The binder covers a patch of helices and an adjoining loop, where exposed hydrophobic side chains lie among polar and charged ones. This surface belongs to a carrier domain-containing protein from Paenibacillus, and the binder is a nanobody. All structures and binding effects here are computed, with nothing measured in a laboratory.

The target sequence: MNKFELVQSIISKIMNVPVEKVTLESVKSDFEHWDSLNQLNLVMELEAIFNVSIPIDEIANIDSVESILHILNSIHN

The starting nanobody: QLQLVESGGGLVQAGGSMRLSCAASRNIDDYILGWHRQAPGKQRELVAKIAGGGTNYADSVKGRFTISRDNTKNTVYLQMNSLKVEDTAVYYCAAYDADDDESYWGQGTQVTVSS

Backbone model:
């Protein structure tokens, strides 16, 4: 799976939505269950799946599929 | 506003150990807490972080550094063992509060590892 497909699966699991509801244009406000607890769960799952450590000042920037992909690309560079 | 104050830094010989402390001005149960460091001329980098569900470490410190927390004292710790000259940096305590979607930073504490 490519990065988008992995992010799509993670968000689908954590936010309890069908995977097809998660698109490149999806933002935090599109998901009822994207709350404070699931923000933390999302960070931990992204770190586990991508084997990365997300800096604490980047966590607040996680607010959309696009922002997640940007952060993952910057860490892997 | 959450305030974070680091302590415990200083000079240590390579191979030695040091423990950093970060005191928070209020309850820390619901935060992601951690340590970053910035060496001279380098970008700031994550060292370790801890949340209710677990810990995460930079590859460069795995097996040598341990993050822990004492919620009764609102304090997070970084135990640094087997220190190397390349661990020399200013170490910053940081926290993320998911409820206000903000990060908070301490002033930093200098760690200098001499050969």
């Amino acid at each position: 799976m490519n990065k988008f497909e992995l992010v799509q699966s993670i968000i689908s699991k954590i936010m309890n939505v069908p995977v097809e509801k998660v698109t490149l244009e999806s933002v935090k406000s599109d998901f009822e269950h994207w709350d404070s607890l699931n923000q933390l769960n999302l960070v931990m799952e992204l770190e586990a799946i991508f084997n990365v450590s997300i800096p604490i000042d980047e966590i607040a920037n996680i607010d959309s599929v696009e922002s997640i992909l940007h952060i993952l690309n910057s860490i892997h560079n | 506003q959450l305030q974070l104050v680091e302590s415990g830094g200083g000079l240590v010989q390579a191979g030695g150990s040091m423990r950093l402390s970060c005191a928070a001005s209020r309850n820390i149960d619901d935060y992601i807490l951690g340590w970053h460091r910035q060496a001279p001329g380098k970008q700031r980098e994550l060292v370790a972080k801890i949340a209710g569900g677990g810990t995460n470490y930079a590859d460069s410190v795995k097996g040598r550094f341990t993050i822990s927390r004492d919620n009764t004292k609102n304090t997070v710790y970084l135990q640094m063992n087997s220190l190397k000259v390349e661990d020399t940096a200013v170490y910053y305590c940081a926290a993320y509060d998911a409820d206000d979607d903000e990060s908070y930073w301490g002033q930093g504490t200098q760690v200098t590892v001499s050969s």

Residues are numbered sequentially along each chain, without an antibody numbering scheme. Every swap is in the binder, and each variant is built on the running best and compared with it.

## Position 94

Ala94, in the binder's CDR3 loop, rests against target Ile56. With Ala94→Val, is predicted binding tightened or loosened?

Tightened, by the look of it, and this variant becomes the running best. Valine meets the same isoleucine, and its two extra methyl groups probably fill the space better. Elsewhere, binder Asp101 gains a salt bridge to target Lys28 and binder Ser103 reaches target Asp57, though binder Asp99 loses its hydrogen bond to target Ser36.

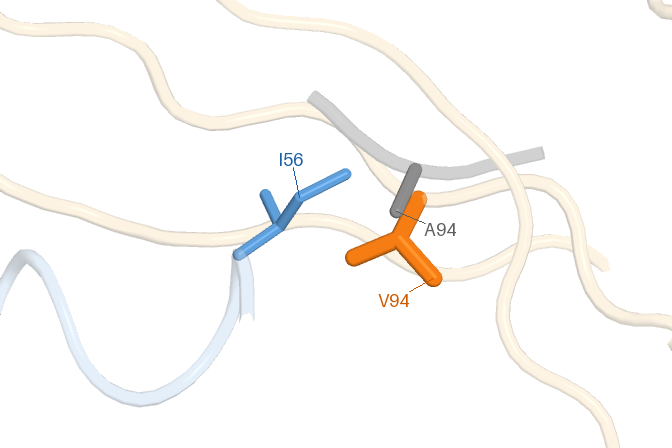
Ala94→Val beside target Ile56, with the old side chain gray, the new one orange and target residues blue. Throughout, dashed lines are the polar contacts of just the one model drawn; the text follows the consensus of the predictions, so the two can differ.

## Position 103

Ser103 in CDR3 lies against target Asp57. Would Ser103→Leu be expected to disrupt binding?

Yes, modelled binding weakens, so serine stays. Leucine touches target Ile56, Asp57 and Ala60, but binder Asp101 loses its hold on target Lys28 and Ala60. The added packing may not repay that loss.

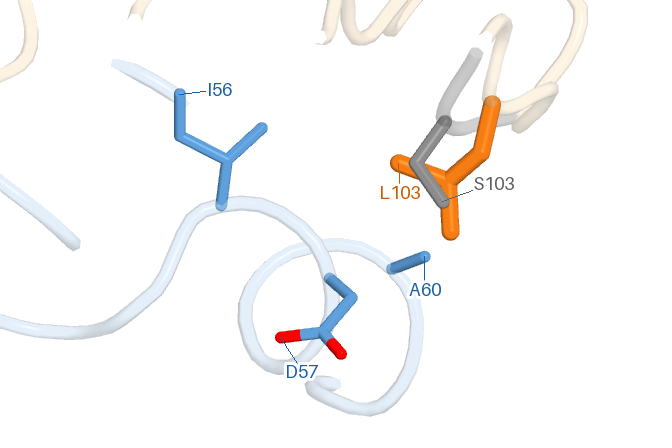
Ser103→Leu with target Ile56, Asp57 and Ala60.

## Position 99

Asp99 in CDR3 only grazes target Ser36. Do you think Asp99→Glu pushes predicted affinity up or down?

Neither direction, it seems, and the swap is not kept. Glutamate grazes the same serine, so a longer acid apparently finds nothing new at this edge.

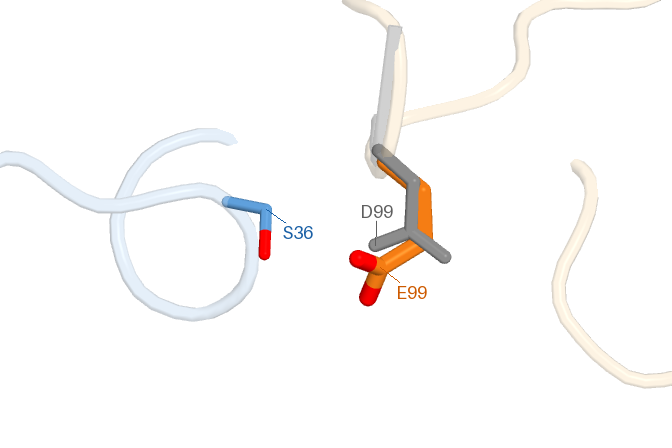
Asp99→Glu near target Ser36.

## Positions 94 and 103

In CDR3, Val94 contacts target Ile56, and Ser103 contacts target Asp57. What is your verdict on Val94→Ala/Ser103→Thr: a help, a hindrance or neither?

Neither, really, in the prediction, and the running best stands. Both positions keep their partners. Since valine is favored over alanine when tested alone, threonine may be making up the difference.

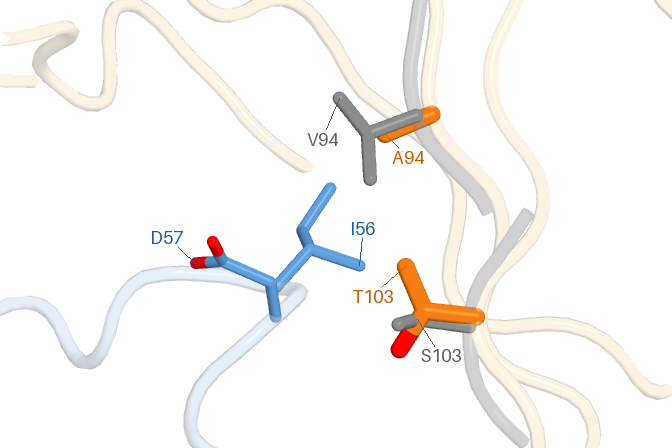
Val94→Ala/Ser103→Thr with target Ile56 and Asp57.

## Position 98

Ala98 in CDR3 nestles against target Ser36 and Leu40. What is the net effect on binding of Ala98→Arg?

A large predicted loss, so alanine remains. The variant cannot be placed reliably on the target, leaving no new contacts to read. A long, charged side chain plausibly does not fit where a methyl group sits close against a helix.

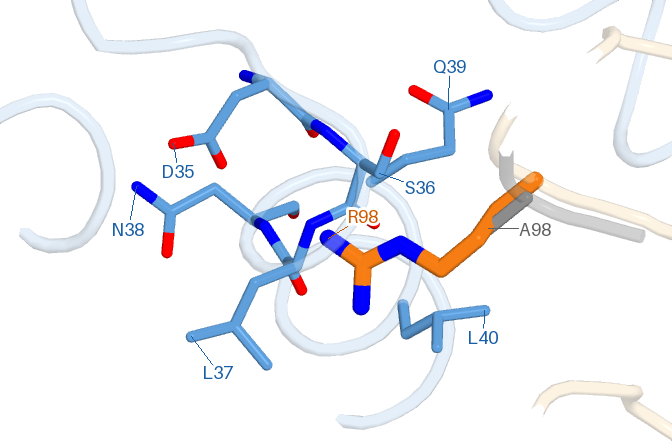
Ala98→Arg laid onto the earlier design's pose, near target Ser36, Gln39 and Leu40.

## Positions 33 and 96

Leu33 in CDR1 brushes target Ile56, while Tyr96 in CDR3 lies across target Leu40, Ile59 and Ala60. Does Leu33→Lys/Tyr96→Gly compromise binding relative to the running best?

Yes, the prediction is far worse, with no dependable complex, and both swaps are dropped. Glycine removes a ring that covers hydrophobic surface, and lysine may unsettle the binder's own packing. Either could be responsible.

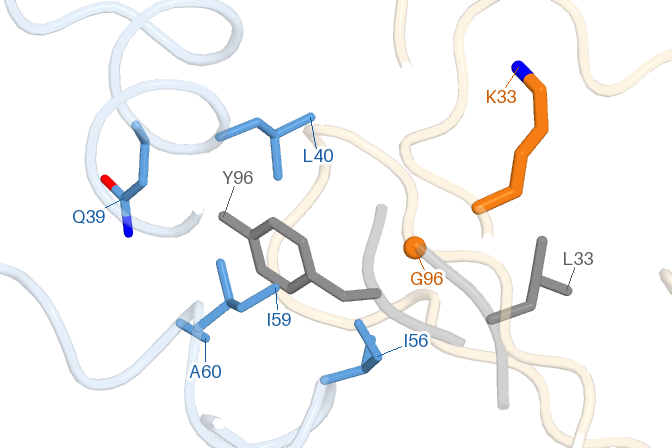
Leu33→Lys/Tyr96→Gly with target Leu40, Ile56, Ile59 and Ala60.

## Positions 32 and 94

Ile32 in CDR1 touches target Leu40 and Ile59, and Val94 in CDR3 touches target Ile56. With Ile32→Trp/Val94→Trp, is binding tightened or loosened?

Greatly loosened, the calculation suggests, and neither swap is kept. No trustworthy arrangement of the two proteins emerges. Although the surface is hydrophobic, two indole rings are probably more than this space can take.

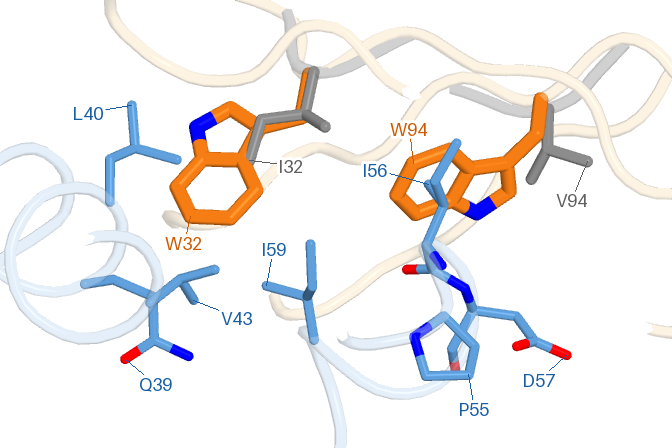
Ile32→Trp/Val94→Trp laid onto the earlier design's pose, with target Leu40, Val43, Ile56 and Ile59.

## Positions 56 and 94

The binder's Asn56, in CDR2, leans on target Ser53, and its Val94 meets target Ile56. Would Asn56→Leu/Val94→Ala disrupt binding?

Yes, predicted binding is badly disrupted, the binder's placement becomes uncertain, and the pair is discarded. Alanine gives up the valine's packing, and leucine may be a poor match for a polar stretch of target loop, but their shares cannot be separated.

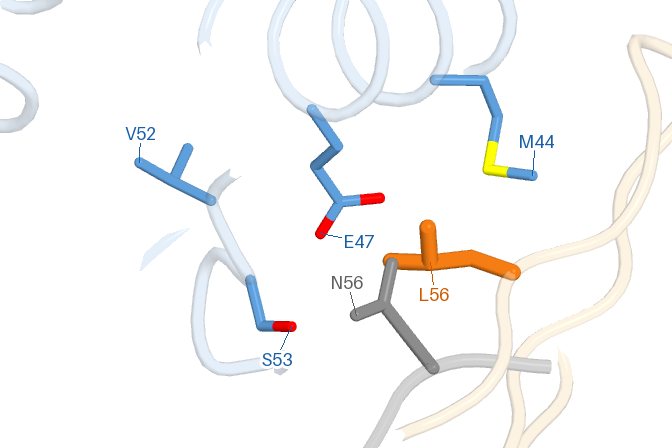
Asn56→Leu with target Met44, Glu47, Val52 and Ser53.

## Positions 56 and 103

Asn56 in CDR2 still touches target Ser53, and Ser103 in CDR3 touches target Asp57. In your opinion, does Asn56→Arg/Ser103→Thr push affinity up or down?

Up, by a wide predicted margin, and both swaps join Val94 in the running best. Arginine keeps the contact with target Ser53, forms a salt bridge with target Glu47 and hydrogen-bonds to the backbone of target Val52. Threonine stays on target Asp57, which the binder's framework His36 now also touches. Arginine's reach and charge offer a likely explanation, though threonine may contribute too.

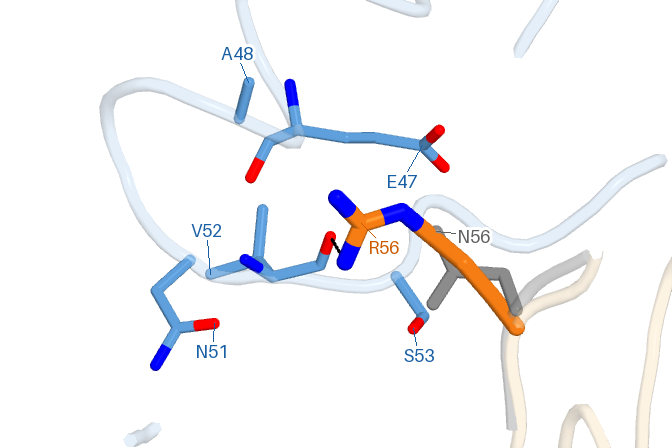
Asn56→Arg with target Glu47, Val52 and Ser53.

## Positions 34 and 103

Gly34 in CDR1 scarcely reaches target Ile56, and Thr103 in CDR3 sits on target Asp57. Would you call Gly34→Thr/Thr103→Ile a help, a hindrance or neither?

A severe hindrance, as computed, and it is set aside with no reliable structure to inspect. Glycine may leave room that threonine takes away, or isoleucine may suit the acidic neighbor poorly.

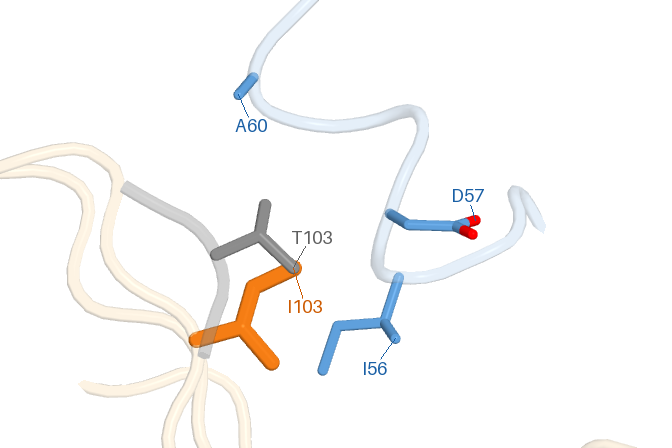
Thr103→Ile with target Ile56, Asp57 and Ala60.

## Positions 95 and 99

In CDR3, Ala95 makes only glancing contact with target Ile56, as Asp99 does with target Ser36. What is the net effect of altering the running best by Ala95→Phe/Asp99→Ser?

A net loss in predicted binding, so neither is adopted. The new residues touch the target as lightly as the old ones, and the contacts do not explain the decline.

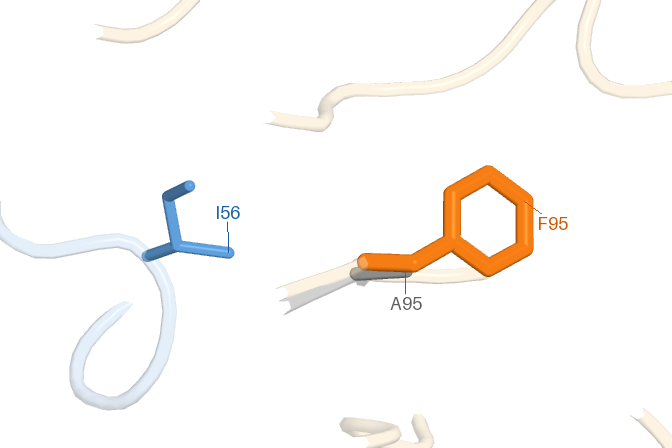
Ala95→Phe near target Ile56.

## Positions 34 and 101

Gly34 in CDR1 skims target Ile56, and Asp101 in CDR3 rests on target Ala60. Does Gly34→Leu/Asp101→Trp compromise binding?

Yes, heavily, according to the prediction, which yields no convincing complex. The running best is unchanged. Both swaps add bulk that could cause crowding, and tryptophan also removes a negative charge near target Lys28.

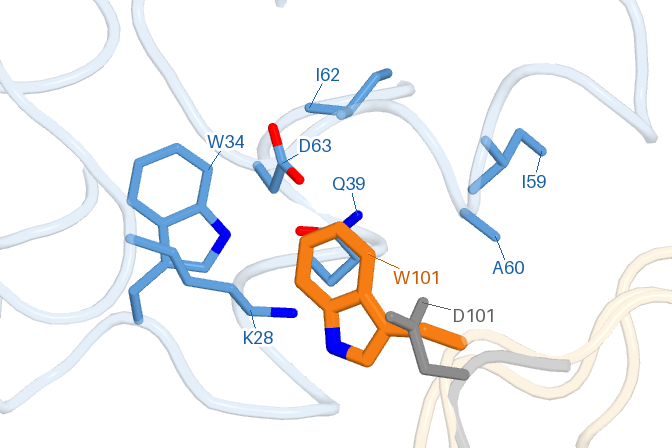
Asp101→Trp laid onto the earlier design's pose, near target Lys28, Gln39, Ile59 and Ala60.

## Another swap at position 94

Val94 in CDR3 presses against target Ile56. With Val94→Ile, is binding tightened or loosened?

Loosened sharply in the model, so valine stays. Isoleucine still meets target Ile56, but binder Tyr96 loses contact with target Gln39. With alanine and isoleucine both faring worse than valine, the site appears to select for size to within a single carbon.

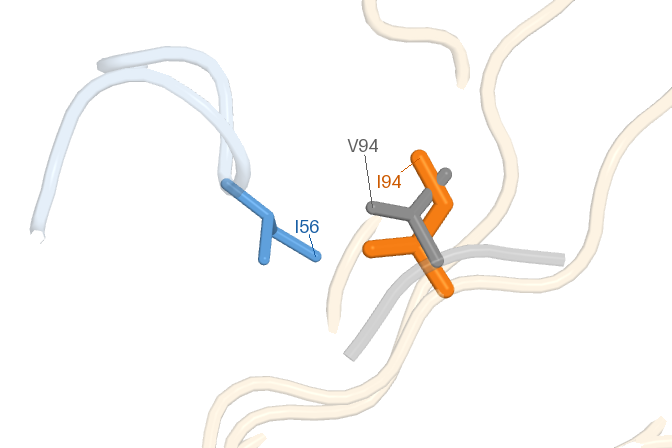
Val94→Ile beside target Ile56.

## Another swap at position 103

Thr103 in CDR3 lies against target Asp57. Would Thr103→His disrupt binding?

Yes, computed binding falls steeply, and threonine is retained. Yet histidine touches target Asp57 and Ala60 and hydrogen-bonds to the target backbone at Ile56, Asp57 and Ala60, so the contacts alone do not account for the loss. Taken with the leucine result, this suggests that larger side chains fit poorly here.

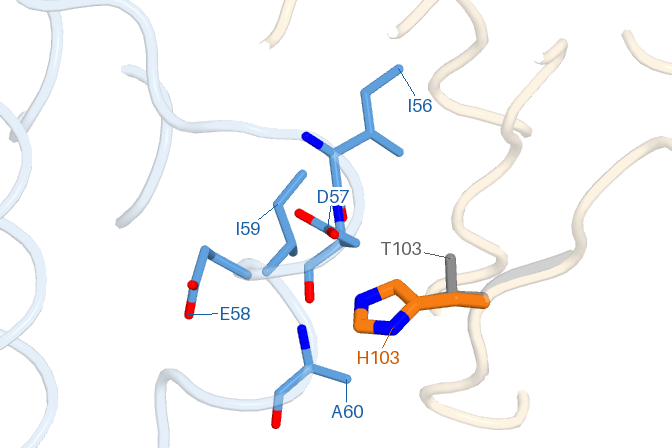
Thr103→His with target Ile56 through Ala60.

## Positions 33 and 56

Leu33 in CDR1 lightly touches target Ile56, while Arg56 in CDR2 engages target Glu47, Val52 and Ser53. Which way would you expect Leu33→Met/Arg56→Tyr to push affinity?

Down, the prediction says, and both swaps are left behind. Methionine remains marginal to the interface. Tyrosine touches target Ser53 but lacks the salt bridge and backbone hydrogen bond, a plausible cause of the loss, although methionine's effect is not isolated.

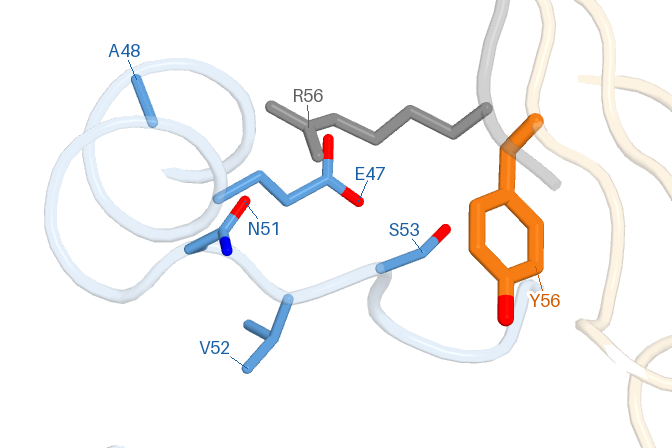
Arg56→Tyr with target Glu47, Val52 and Ser53.

## Positions 94 and 101

Within CDR3, Val94 meets target Ile56 and Asp101 meets target Ala60. How do you judge Val94→Ala/Asp101→Leu: help, hindrance or neither?

A major hindrance to predicted binding, and it is not carried forward. No clear binding geometry emerges. Thinner packing on target Ile56 and the loss of an acid near target Lys28 could both matter.

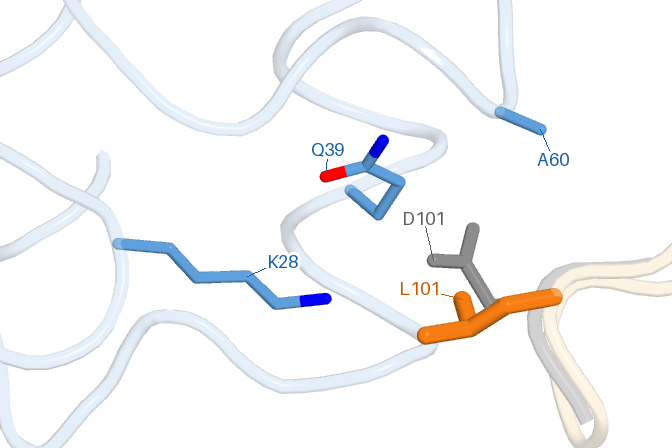
Asp101→Leu with target Lys28, Gln39 and Ala60.

## Position 96

Tyr96 in CDR3 spans target Gln39, Leu40, Ile59 and Ala60. What does Tyr96→Met do to binding, on balance?

It brings a large predicted loss, with no credible placement on the target, so tyrosine stays. Methionine is hydrophobic too, but its flexible chain presumably cannot replace a broad, rigid ring. That reading also fits the variant with glycine here.

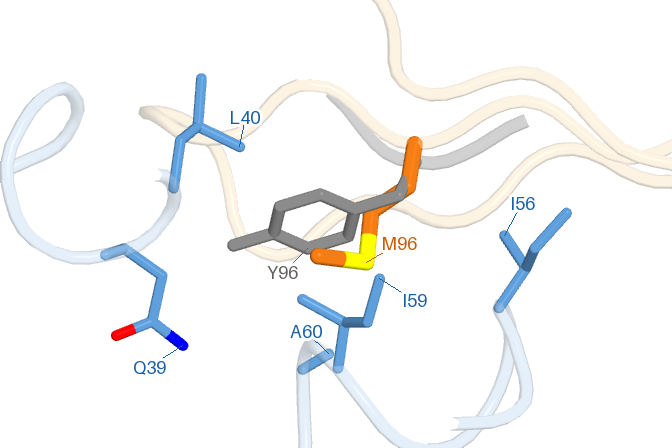
Tyr96→Met laid onto the earlier design's pose, with target Gln39, Leu40, Ile59 and Ala60.

## Positions 52 and 53

In the binder's CDR2, Gly52 has no lasting contact with the target, and Gly53 just brushes target Met44. Does Gly52→Ser/Gly53→Trp compromise binding relative to the running best?

No, it is a predicted improvement, and both swaps are kept. Tryptophan spreads over target Leu40, Val43 and Met44, while binder Arg56 adds packing against target Val52. Serine finds no consistent partner. Covering that hydrophobic helix face probably explains the gain, though serine could help by shaping the loop.

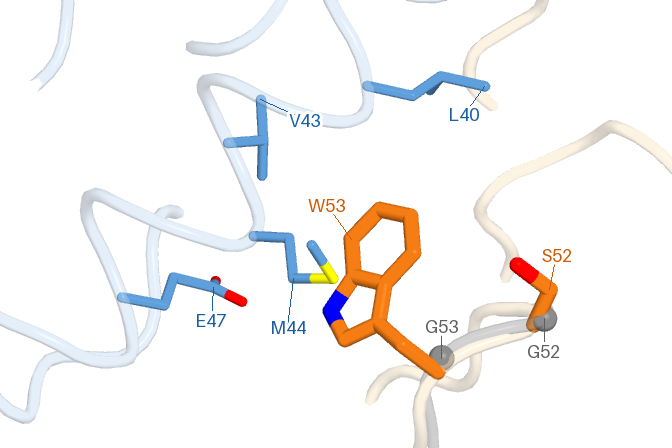
Gly52→Ser/Gly53→Trp with target Leu40, Val43, Met44 and Glu47.

## What this target wants

The best design overall carries Gly52→Ser/Gly53→Trp/Asn56→Arg/Ala94→Val/Ser103→Thr and is predicted to bind far better than the starting nanobody.

Its sequence: QLQLVESGGGLVQAGGSMRLSCAASRNIDDYILGWHRQAPGKQRELVAKIASWGTRYADSVKGRFTISRDNTKNTVYLQMNSLKVEDTAVYYCVAYDADDDETYWGQGTQVTVSS

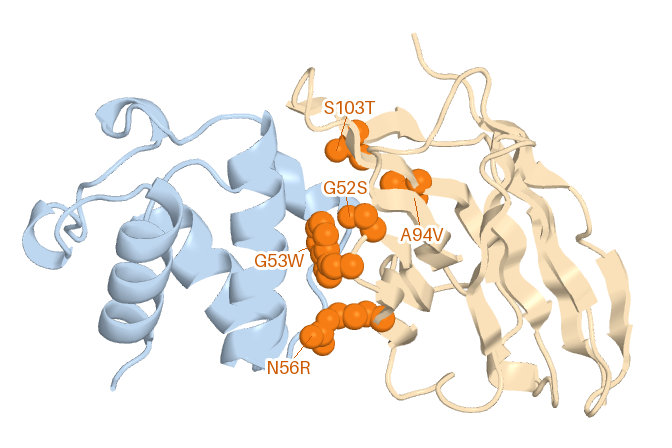
The whole final complex, with the target pale blue, the binder pale orange and the side chains that differ from the start as orange spheres.

The predictions favor closely fitted cover for the target's hydrophobic patch. That means binder Val94 on target Ile56, the ring of binder Tyr96 across target Leu40, Ile59 and Ala60, and a small residue, Ala98, against target Ser36 and Leu40. There is room for a large aromatic at binder position 53, tested only together with Ser52.

Around that patch they favor complementary charge and compact polar groups, with binder Arg56 and Lys49 facing target Glu47, binder Asp101 facing target Lys28, and threonine or serine at binder position 103 beside target Asp57. The binder's Ile32 and its framework residues His36, Leu46 and Trp105 also line the interface, though no variant isolates their roles or that of Lys49.

The predictions argue against going beyond valine's size at binder position 94, adding bulk at 98 or 103, or giving up the ring at 96. Replacing binder Gly34 or Asp101 also looks risky, although that evidence comes only from paired swaps.